# Editing a nanobody against a lactococcin 972 family bacteriocin

Our target is a lactococcin 972 family bacteriocin from Micrococcales: MATAETSWVGGGYWDRGADNKDVWSFYDHATKVHKASTLGREGTKSSGWIQPGKRAISIQLVKLSGNRAYYDFK

Our starting nanobody, numbered sequentially along its chain: EVQLVESGGGLVQAGGSLRLSCAASGFTSSIKPMTWYRQAPGKEREWVAAISNDGSTEYADSVKGRFTISRDNSKNTVYLQMNSLKPEDTAVYYCNVLVKTGLLNFRFYWGQGTQVTVSS

Folding the sequences together gives this model.
Amino acid sequence: MATAETSWVGGGYWDRGADNKDVWSFYDHATKVHKASTLGREGTKSSGWIQPGKRAISIQLVKLSGNRAYYDFK
Amino acid sequence: EVQLVESGGGLVQAGGSLRLSCAASGFTSSIKPMTWYRQAPGKEREWVAAISNDGSTEYADSVKGRFTISRDNSKNTVYLQMNSLKPEDTAVYYCNVLVKTGLLNFRFYWGQGTQVTVSS
């Protein structure tokens, strides 16, 4: 079963989820340097630090269990 | 094209109230998440409150219990009710919206801002 959620967190807009193929983390922040990360088949994958106004993107193939999505900002 | 116009700012005594409005136009699709930010002189612009597509709200800790964000979907207008105002709330207040512009692309749009000044 796929899970997908969006919410405002940390002053930004976070879209995250997983289905039977991908785990993703998308994070938008209008004013702060920010980052999106996932835990999946490749381990932890990070967008790196993204400038305000641009979308931070992390997406990768899922592993059997323990797939996670993360956001951060400075 | 998307345009945001803020209004309702002014000068008010500490402890007073103001109601800000943000009228949005240029959308061809459904209601978007809308947000208030503020910027005091010499400081970075900071997030204040957001209202999501589903009507859920979120607030910065510094304004919880004093500010209320709301929306009139028929007018594409978002409001910020500001009560128990403090001199620290003095800032230019900006309306902001995040709009999907492509498959994975989003863009923030800003209004011009409205000045709020709280005197002690």

Every structure and every change in binding we discuss is a computed prediction, not a measurement.

1. We begin with p.Ala50Glu in the binder's CDR2 and p.Phe106Leu in its CDR3. The starting sequence, our working design, cannot be placed reliably on the target, so we do not know what its residues touch. The mutant is predicted to bind worse. It cannot be placed either, which leaves no contacts to explain the result.

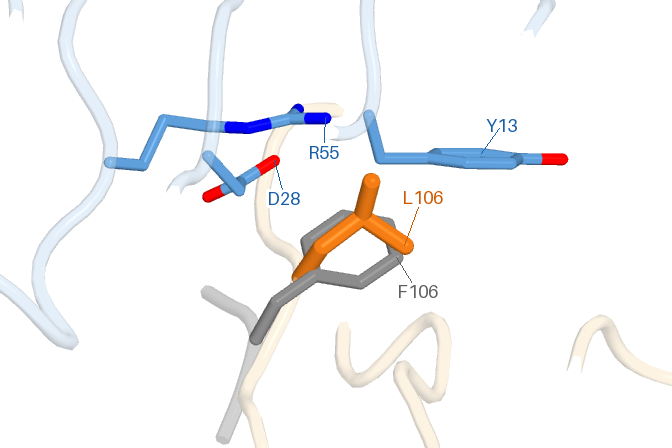
The p.Phe106Leu edit, with the old side chain in gray, the new one in orange, and target Tyr13, Asp28 and Arg55 in blue. These views use one predicted model apiece and draw its polar contacts as dashes; the text goes by what most predictions agree on, which may be fewer bonds.

2. Next, p.Ala50Tyr and the CDR3 edit p.Leu98Arg replace two aliphatic residues whose partners are unknown. The pair is computed to be unfavorable. One edit adds a ring and the other a positive charge, but the binding mode stays uncertain and we cannot say which matters.

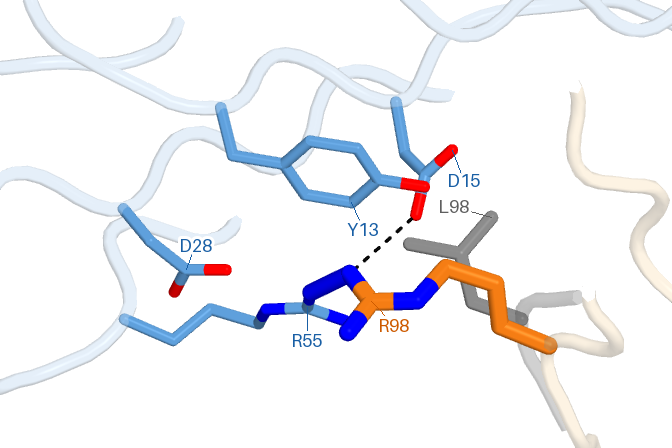
An overlay of p.Leu98Arg, with target Tyr13, Asp15, Asp28 and Arg55.

3. With p.Leu98Val and p.Phe108Met, two CDR3 side chains of unknown role become smaller while staying hydrophobic. Again the mutant is predicted to bind worse, and no dependable interface appears to tell us why.

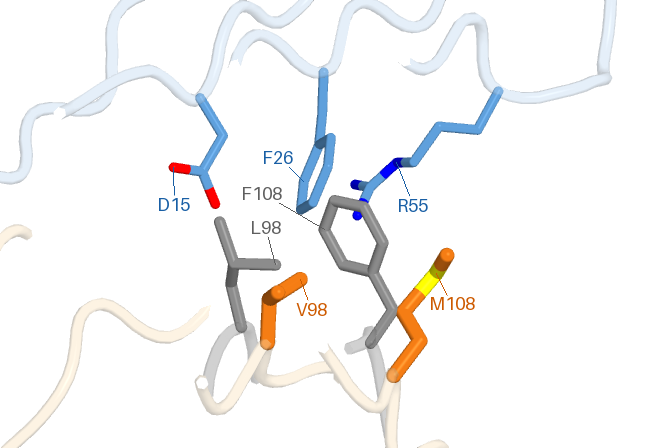
An overlay of p.Leu98Val and p.Phe108Met, with target Asp15, Phe26 and Arg55.

4. On its own, p.Leu98Met trades the branched leucine for a more flexible chain of similar size. Even this mild edit is computed to be unfavorable. Leucine may be preferred here, though neither version has contacts we can trust.

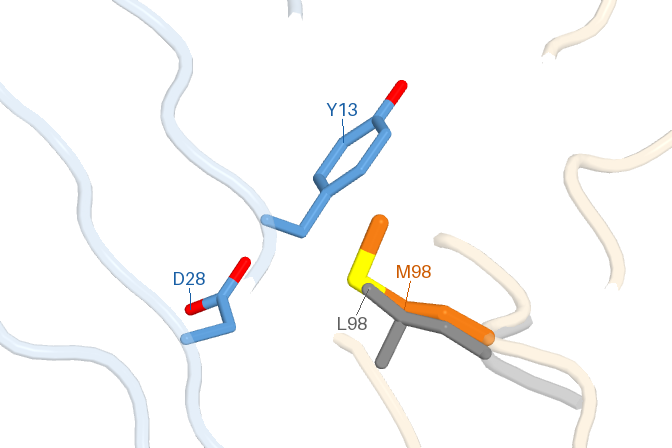
The p.Leu98Met edit, with target Tyr13 and Asp28.

5. Now p.Leu104Asn puts a polar amide in place of a CDR3 leucine with no established partner. The mutant is predicted to bind worse. Its position on the target is unresolved, so the cause is too.

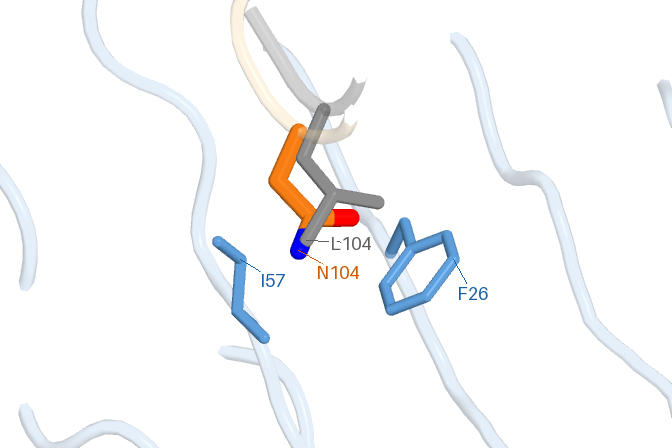
The p.Leu104Asn edit, with target Phe26 and Ile57.

6. Here p.Thr35Gly removes a CDR1 side chain, and p.Phe108Arg exchanges a ring for a charge. We have no partners for either old residue. Together the edits are computed to be unfavorable, and the model still offers no clear interface to interpret.

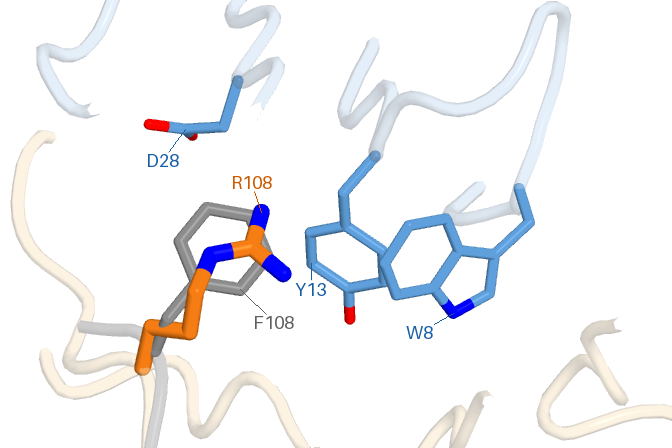
An overlay of p.Phe108Arg, with target Trp8, Tyr13 and Asp28.

7. At the base of CDR3, p.Asn96Gln lengthens an amide side chain whose contacts are unknown. This mutant is predicted to bind worse, for reasons its uncertain placement does not reveal. The starting sequence remains the working design.

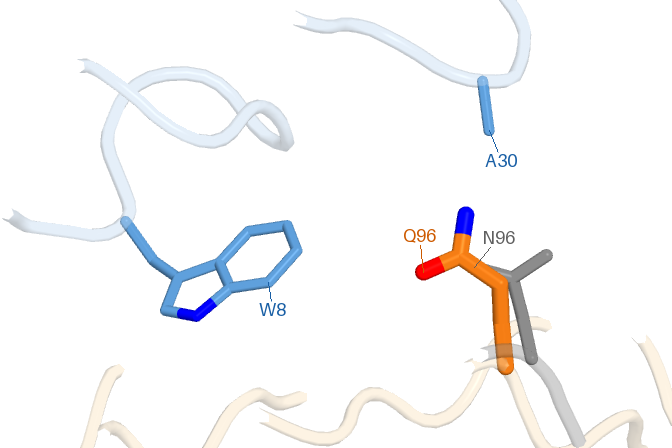
The p.Asn96Gln edit, with target Trp8 and Ala30.

8. We now combine p.Pro33Val in CDR1 with p.Leu104Asn, again without knowing the old contacts. The mutant is predicted to bind far better and becomes the working design. We can now see an interface: Val33 lies against Trp8 and Tyr13 in the target's strands, while Asn104 only grazes target Phe26 and Arg55. Since p.Leu104Asn alone was unfavorable, valine probably makes the difference, perhaps by fitting those aromatic rings and freeing the backbone from proline's constraint. It is not tested without Asn104, however.

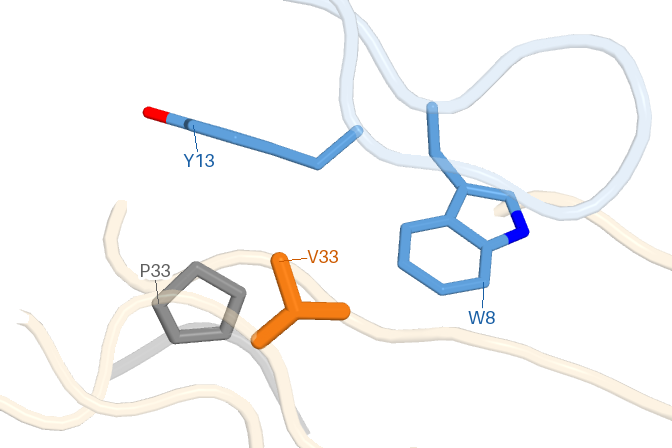
The p.Pro33Val edit, with target Trp8 and Tyr13.

9. The edits p.Leu98Pro and p.Phe108Tyr alter a leucine that rests on target Tyr13 and a phenylalanine that covers target Asp28, His29 and Ala30. They are computed to be strongly unfavorable, and the defined binding mode disappears. Proline could distort CDR3, or tyrosine's hydroxyl could lack room; we cannot separate the two.

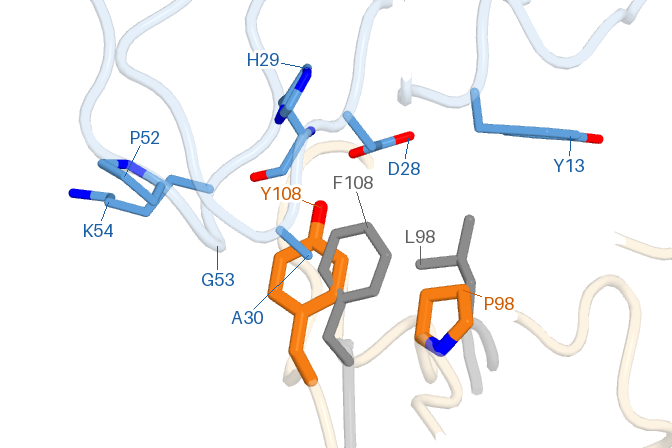
An overlay of p.Leu98Pro and p.Phe108Tyr, with target residues including Tyr13, Asp28, His29 and Ala30.

10. In CDR2, p.Glu58Tyr replaces a glutamate that lies against target Trp8. The mutant is predicted to bind much worse and can no longer be placed with confidence. An aromatic ring might seem a natural neighbor for tryptophan, and the contacts do not explain the loss.

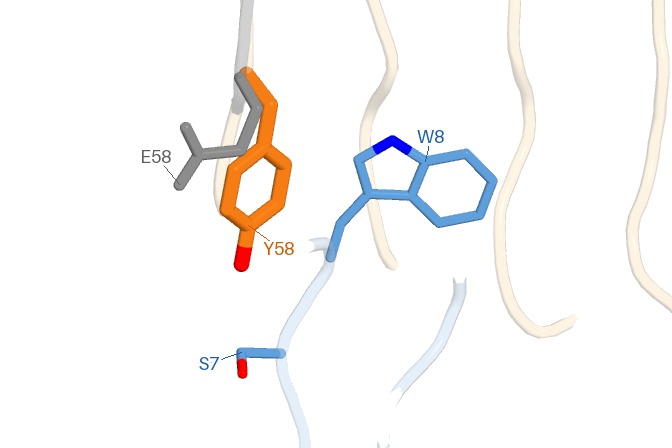
An overlay of p.Glu58Tyr, with target Ser7 and Trp8.

11. Consider p.Ala50Gly with p.Phe108Glu. Ala50 touches target Trp8, and Phe108 spans target Asp28 to Ala30. The combination is computed to be highly unfavorable, leaving no reliable complex. Glycine gives up the methyl group that met the tryptophan, and glutamate would bring negative charge near target Asp28, so either could contribute.

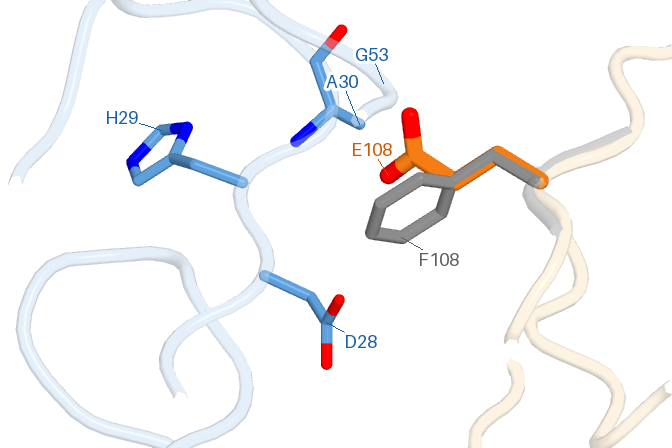
An overlay of p.Phe108Glu, with target Asp28, His29, Ala30 and Gly53.

12. With p.Leu98Val and p.Phe108Leu, we shrink the side chains that meet target Tyr13 and the Asp28 to Ala30 stretch, respectively. The mutant is predicted to bind far worse, and its placement becomes uncertain. Both replacements are hydrophobic, which suggests that reach and shape matter at one or both sites.

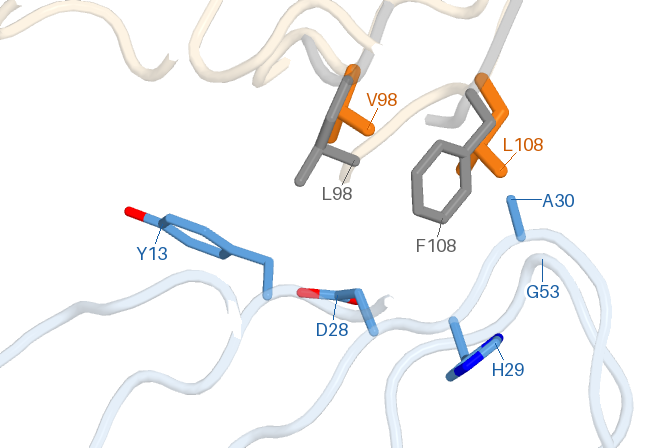
An overlay of p.Leu98Val and p.Phe108Leu, with target residues including Tyr13, Asp28 and His29.

13. The same contacts are in play with p.Leu98Ile and p.Phe108Asp. This pair is computed to be strongly unfavorable, with no stable interface to inspect. Isoleucine moves the branch toward the backbone, and aspartate swaps a broad ring for a short acid near target Asp28. Charge repulsion is plausible, but uncharged replacements for Phe108 have also come with losses.

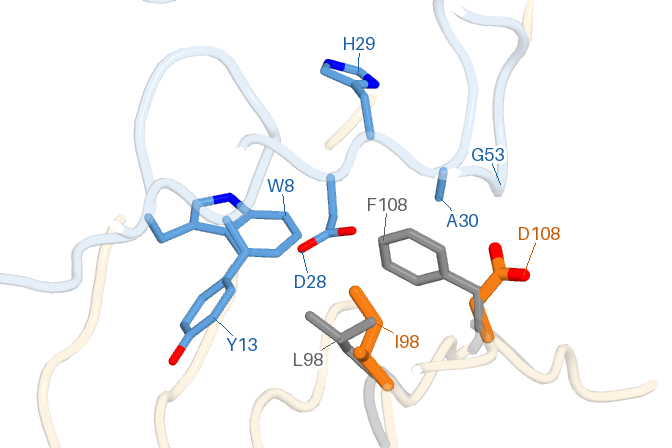
An overlay of p.Leu98Ile and p.Phe108Asp, with target residues including Tyr13, Asp28 and His29.

14. We return to p.Glu58Tyr, now with p.Phe106Ile. Glu58 contacts target Trp8, and Phe106 contacts target Arg55. The mutant is predicted to bind better, and we carry both edits forward. Tyr58 stays against the tryptophan, Ile106 meets target Asp28, Lys54 and Arg55, and binder Phe108 additionally reaches target Gly53. Only Ile106 distinguishes this from mutant 10, so the smaller side chain may let CDR3 settle against the target's loop. Whether Tyr58 itself helps remains open.

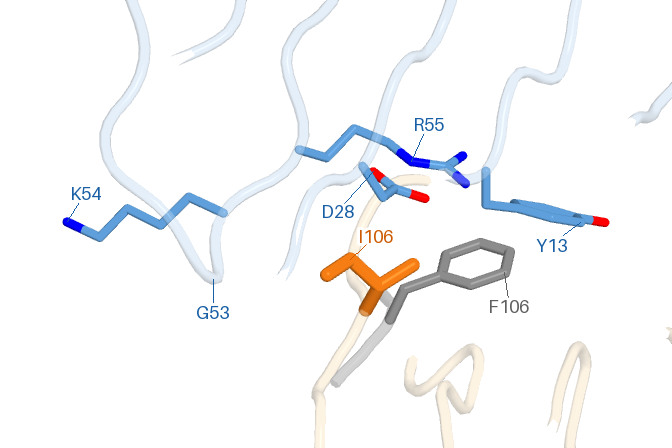
The p.Phe106Ile edit, with target residues including Asp28, Gly53, Lys54 and Arg55.

15. A single edit, p.Ala50Ile, enlarges the alanine beside target Trp8. It is computed to be very unfavorable, and the model loses its clear binding mode. The likely reason is crowding, as the tryptophan may leave room for little more than a methyl group.

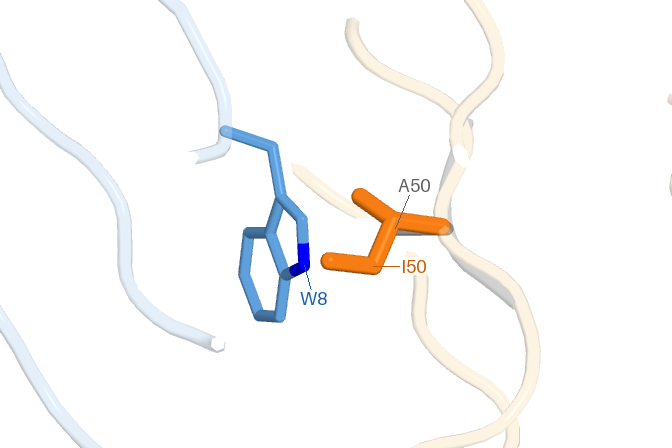
An overlay of p.Ala50Ile, with target Trp8.

16. Nearby in CDR2, p.Ser52Leu replaces a serine that makes no consistent contact with the target. The mutant is predicted to bind far better and takes over as the working design. Leu52 reaches target Thr6, Ser7 and Tyr13. In addition, binder Tyr58 now touches target Ser7, and binder Leu98 touches target Asp28. Leucine appears to fill space along the strands that serine left empty, helping the rest of the interface close up.

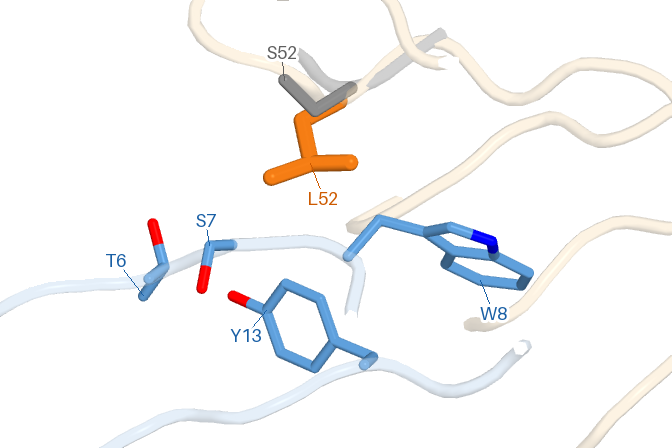
The p.Ser52Leu edit, with target Thr6, Ser7, Trp8 and Tyr13.

17. The edits p.Tyr58Ser and p.Leu98Gly cut back a tyrosine lying on target Ser7 and Trp8 and a leucine lying on target Tyr13 and Asp28. The result is computed to be strongly unfavorable, and the binder no longer has a well-defined position. Lost contact surface is the probable cause, though we cannot divide it between the sites.

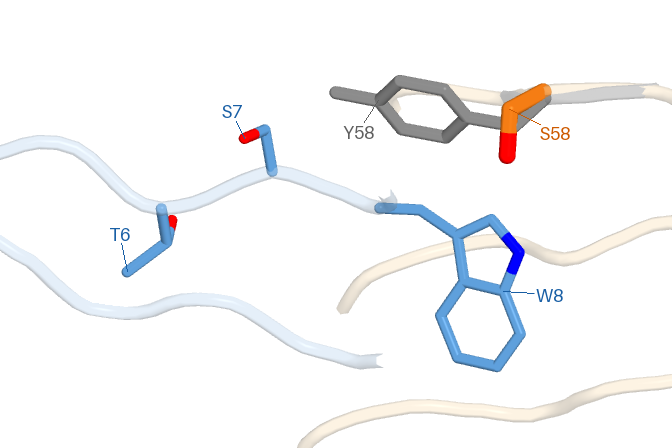
An overlay of p.Tyr58Ser, with target Thr6, Ser7 and Trp8.

18. Now take p.Ile106Leu and p.Phe108Arg. Ile106 touches target Asp28, Lys54 and Arg55, while Phe108 touches target Asp28, His29, Ala30 and Gly53. The mutant is predicted to bind much worse, with no trustworthy interface. Arginine could in principle pair with the aspartate, but losing the ring, or changing the branching at position 106, may cost more.

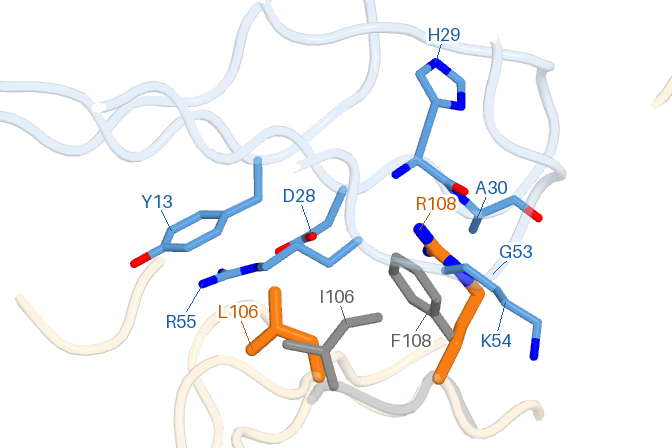
An overlay of p.Ile106Leu and p.Phe108Arg, with target residues including Asp28, His29, Lys54 and Arg55.

19. With p.Ala50Thr and p.Tyr58His, we change two neighbors of target Trp8, the tyrosine also touching target Ser7. The pair is computed to be highly unfavorable. Both new residues still meet the tryptophan, but His58 misses the serine. Elsewhere, binder Lys32 loses target Tyr13, binder Thr35 loses target Trp8, and binder Trp47 loses target Gly11. A bulkier residue at 50 or a smaller ring at 58 may shift the binder on the strands.

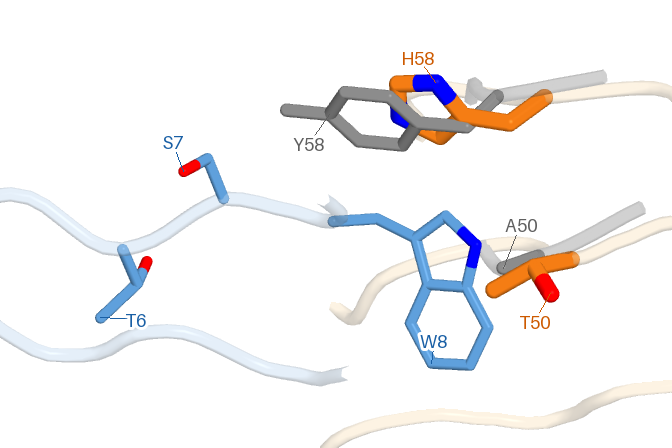
The p.Ala50Thr and p.Tyr58His edits, with target Thr6, Ser7 and Trp8.

The best design overall is mutant 16, which carries p.Pro33Val, p.Ser52Leu, p.Glu58Tyr, p.Leu104Asn and p.Phe106Ile. It has a confidently modelled interface and is predicted to bind far better than the start.

Its sequence is: EVQLVESGGGLVQAGGSLRLSCAASGFTSSIKVMTWYRQAPGKEREWVAAILNDGSTYYADSVKGRFTISRDNSKNTVYLQMNSLKPEDTAVYYCNVLVKTGLNNIRFYWGQGTQVTVSS

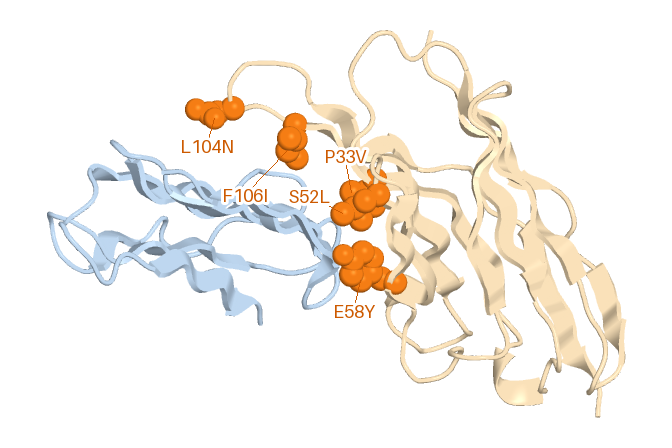
The final complex, with the target in pale blue, the binder in pale orange and the changed side chains as orange spheres.

So what does this target want? The predictions favor close, largely hydrophobic packing around its Trp8 and Tyr13. Binder Val33 meets both rings, with Thr35, Trp47, Ala50 and Tyr58 around the tryptophan, and Lys32, Leu52 and Leu98 against the tyrosine. They favor valine at 33, a small alanine at 50, and leucine's reach at 52, the clearest gain from a single edit. Tyrosine at 58 is supported only alongside Ile106.

Around target Asp28 and the adjacent loops, the predictions favor leucine at binder position 98, isoleucine at 106 and phenylalanine at 108, even though much of that surface is polar. Binder Asn104 rests on target Ile57, without evidence that it helps by itself. The framework contributes too: Trp110 lies on target Ala30 and Thr31, and Glu44 forms a salt bridge with target Lys32.

The predictions argue against enlarging Ala50 and against replacing Leu98 or Phe108, whether with charged residues or similar hydrophobic ones. Most of those edits came in pairs, so their individual costs are uncertain. Overall, the predictions favor filling open space beside the target's aromatic rings while preserving the side chains that already fit.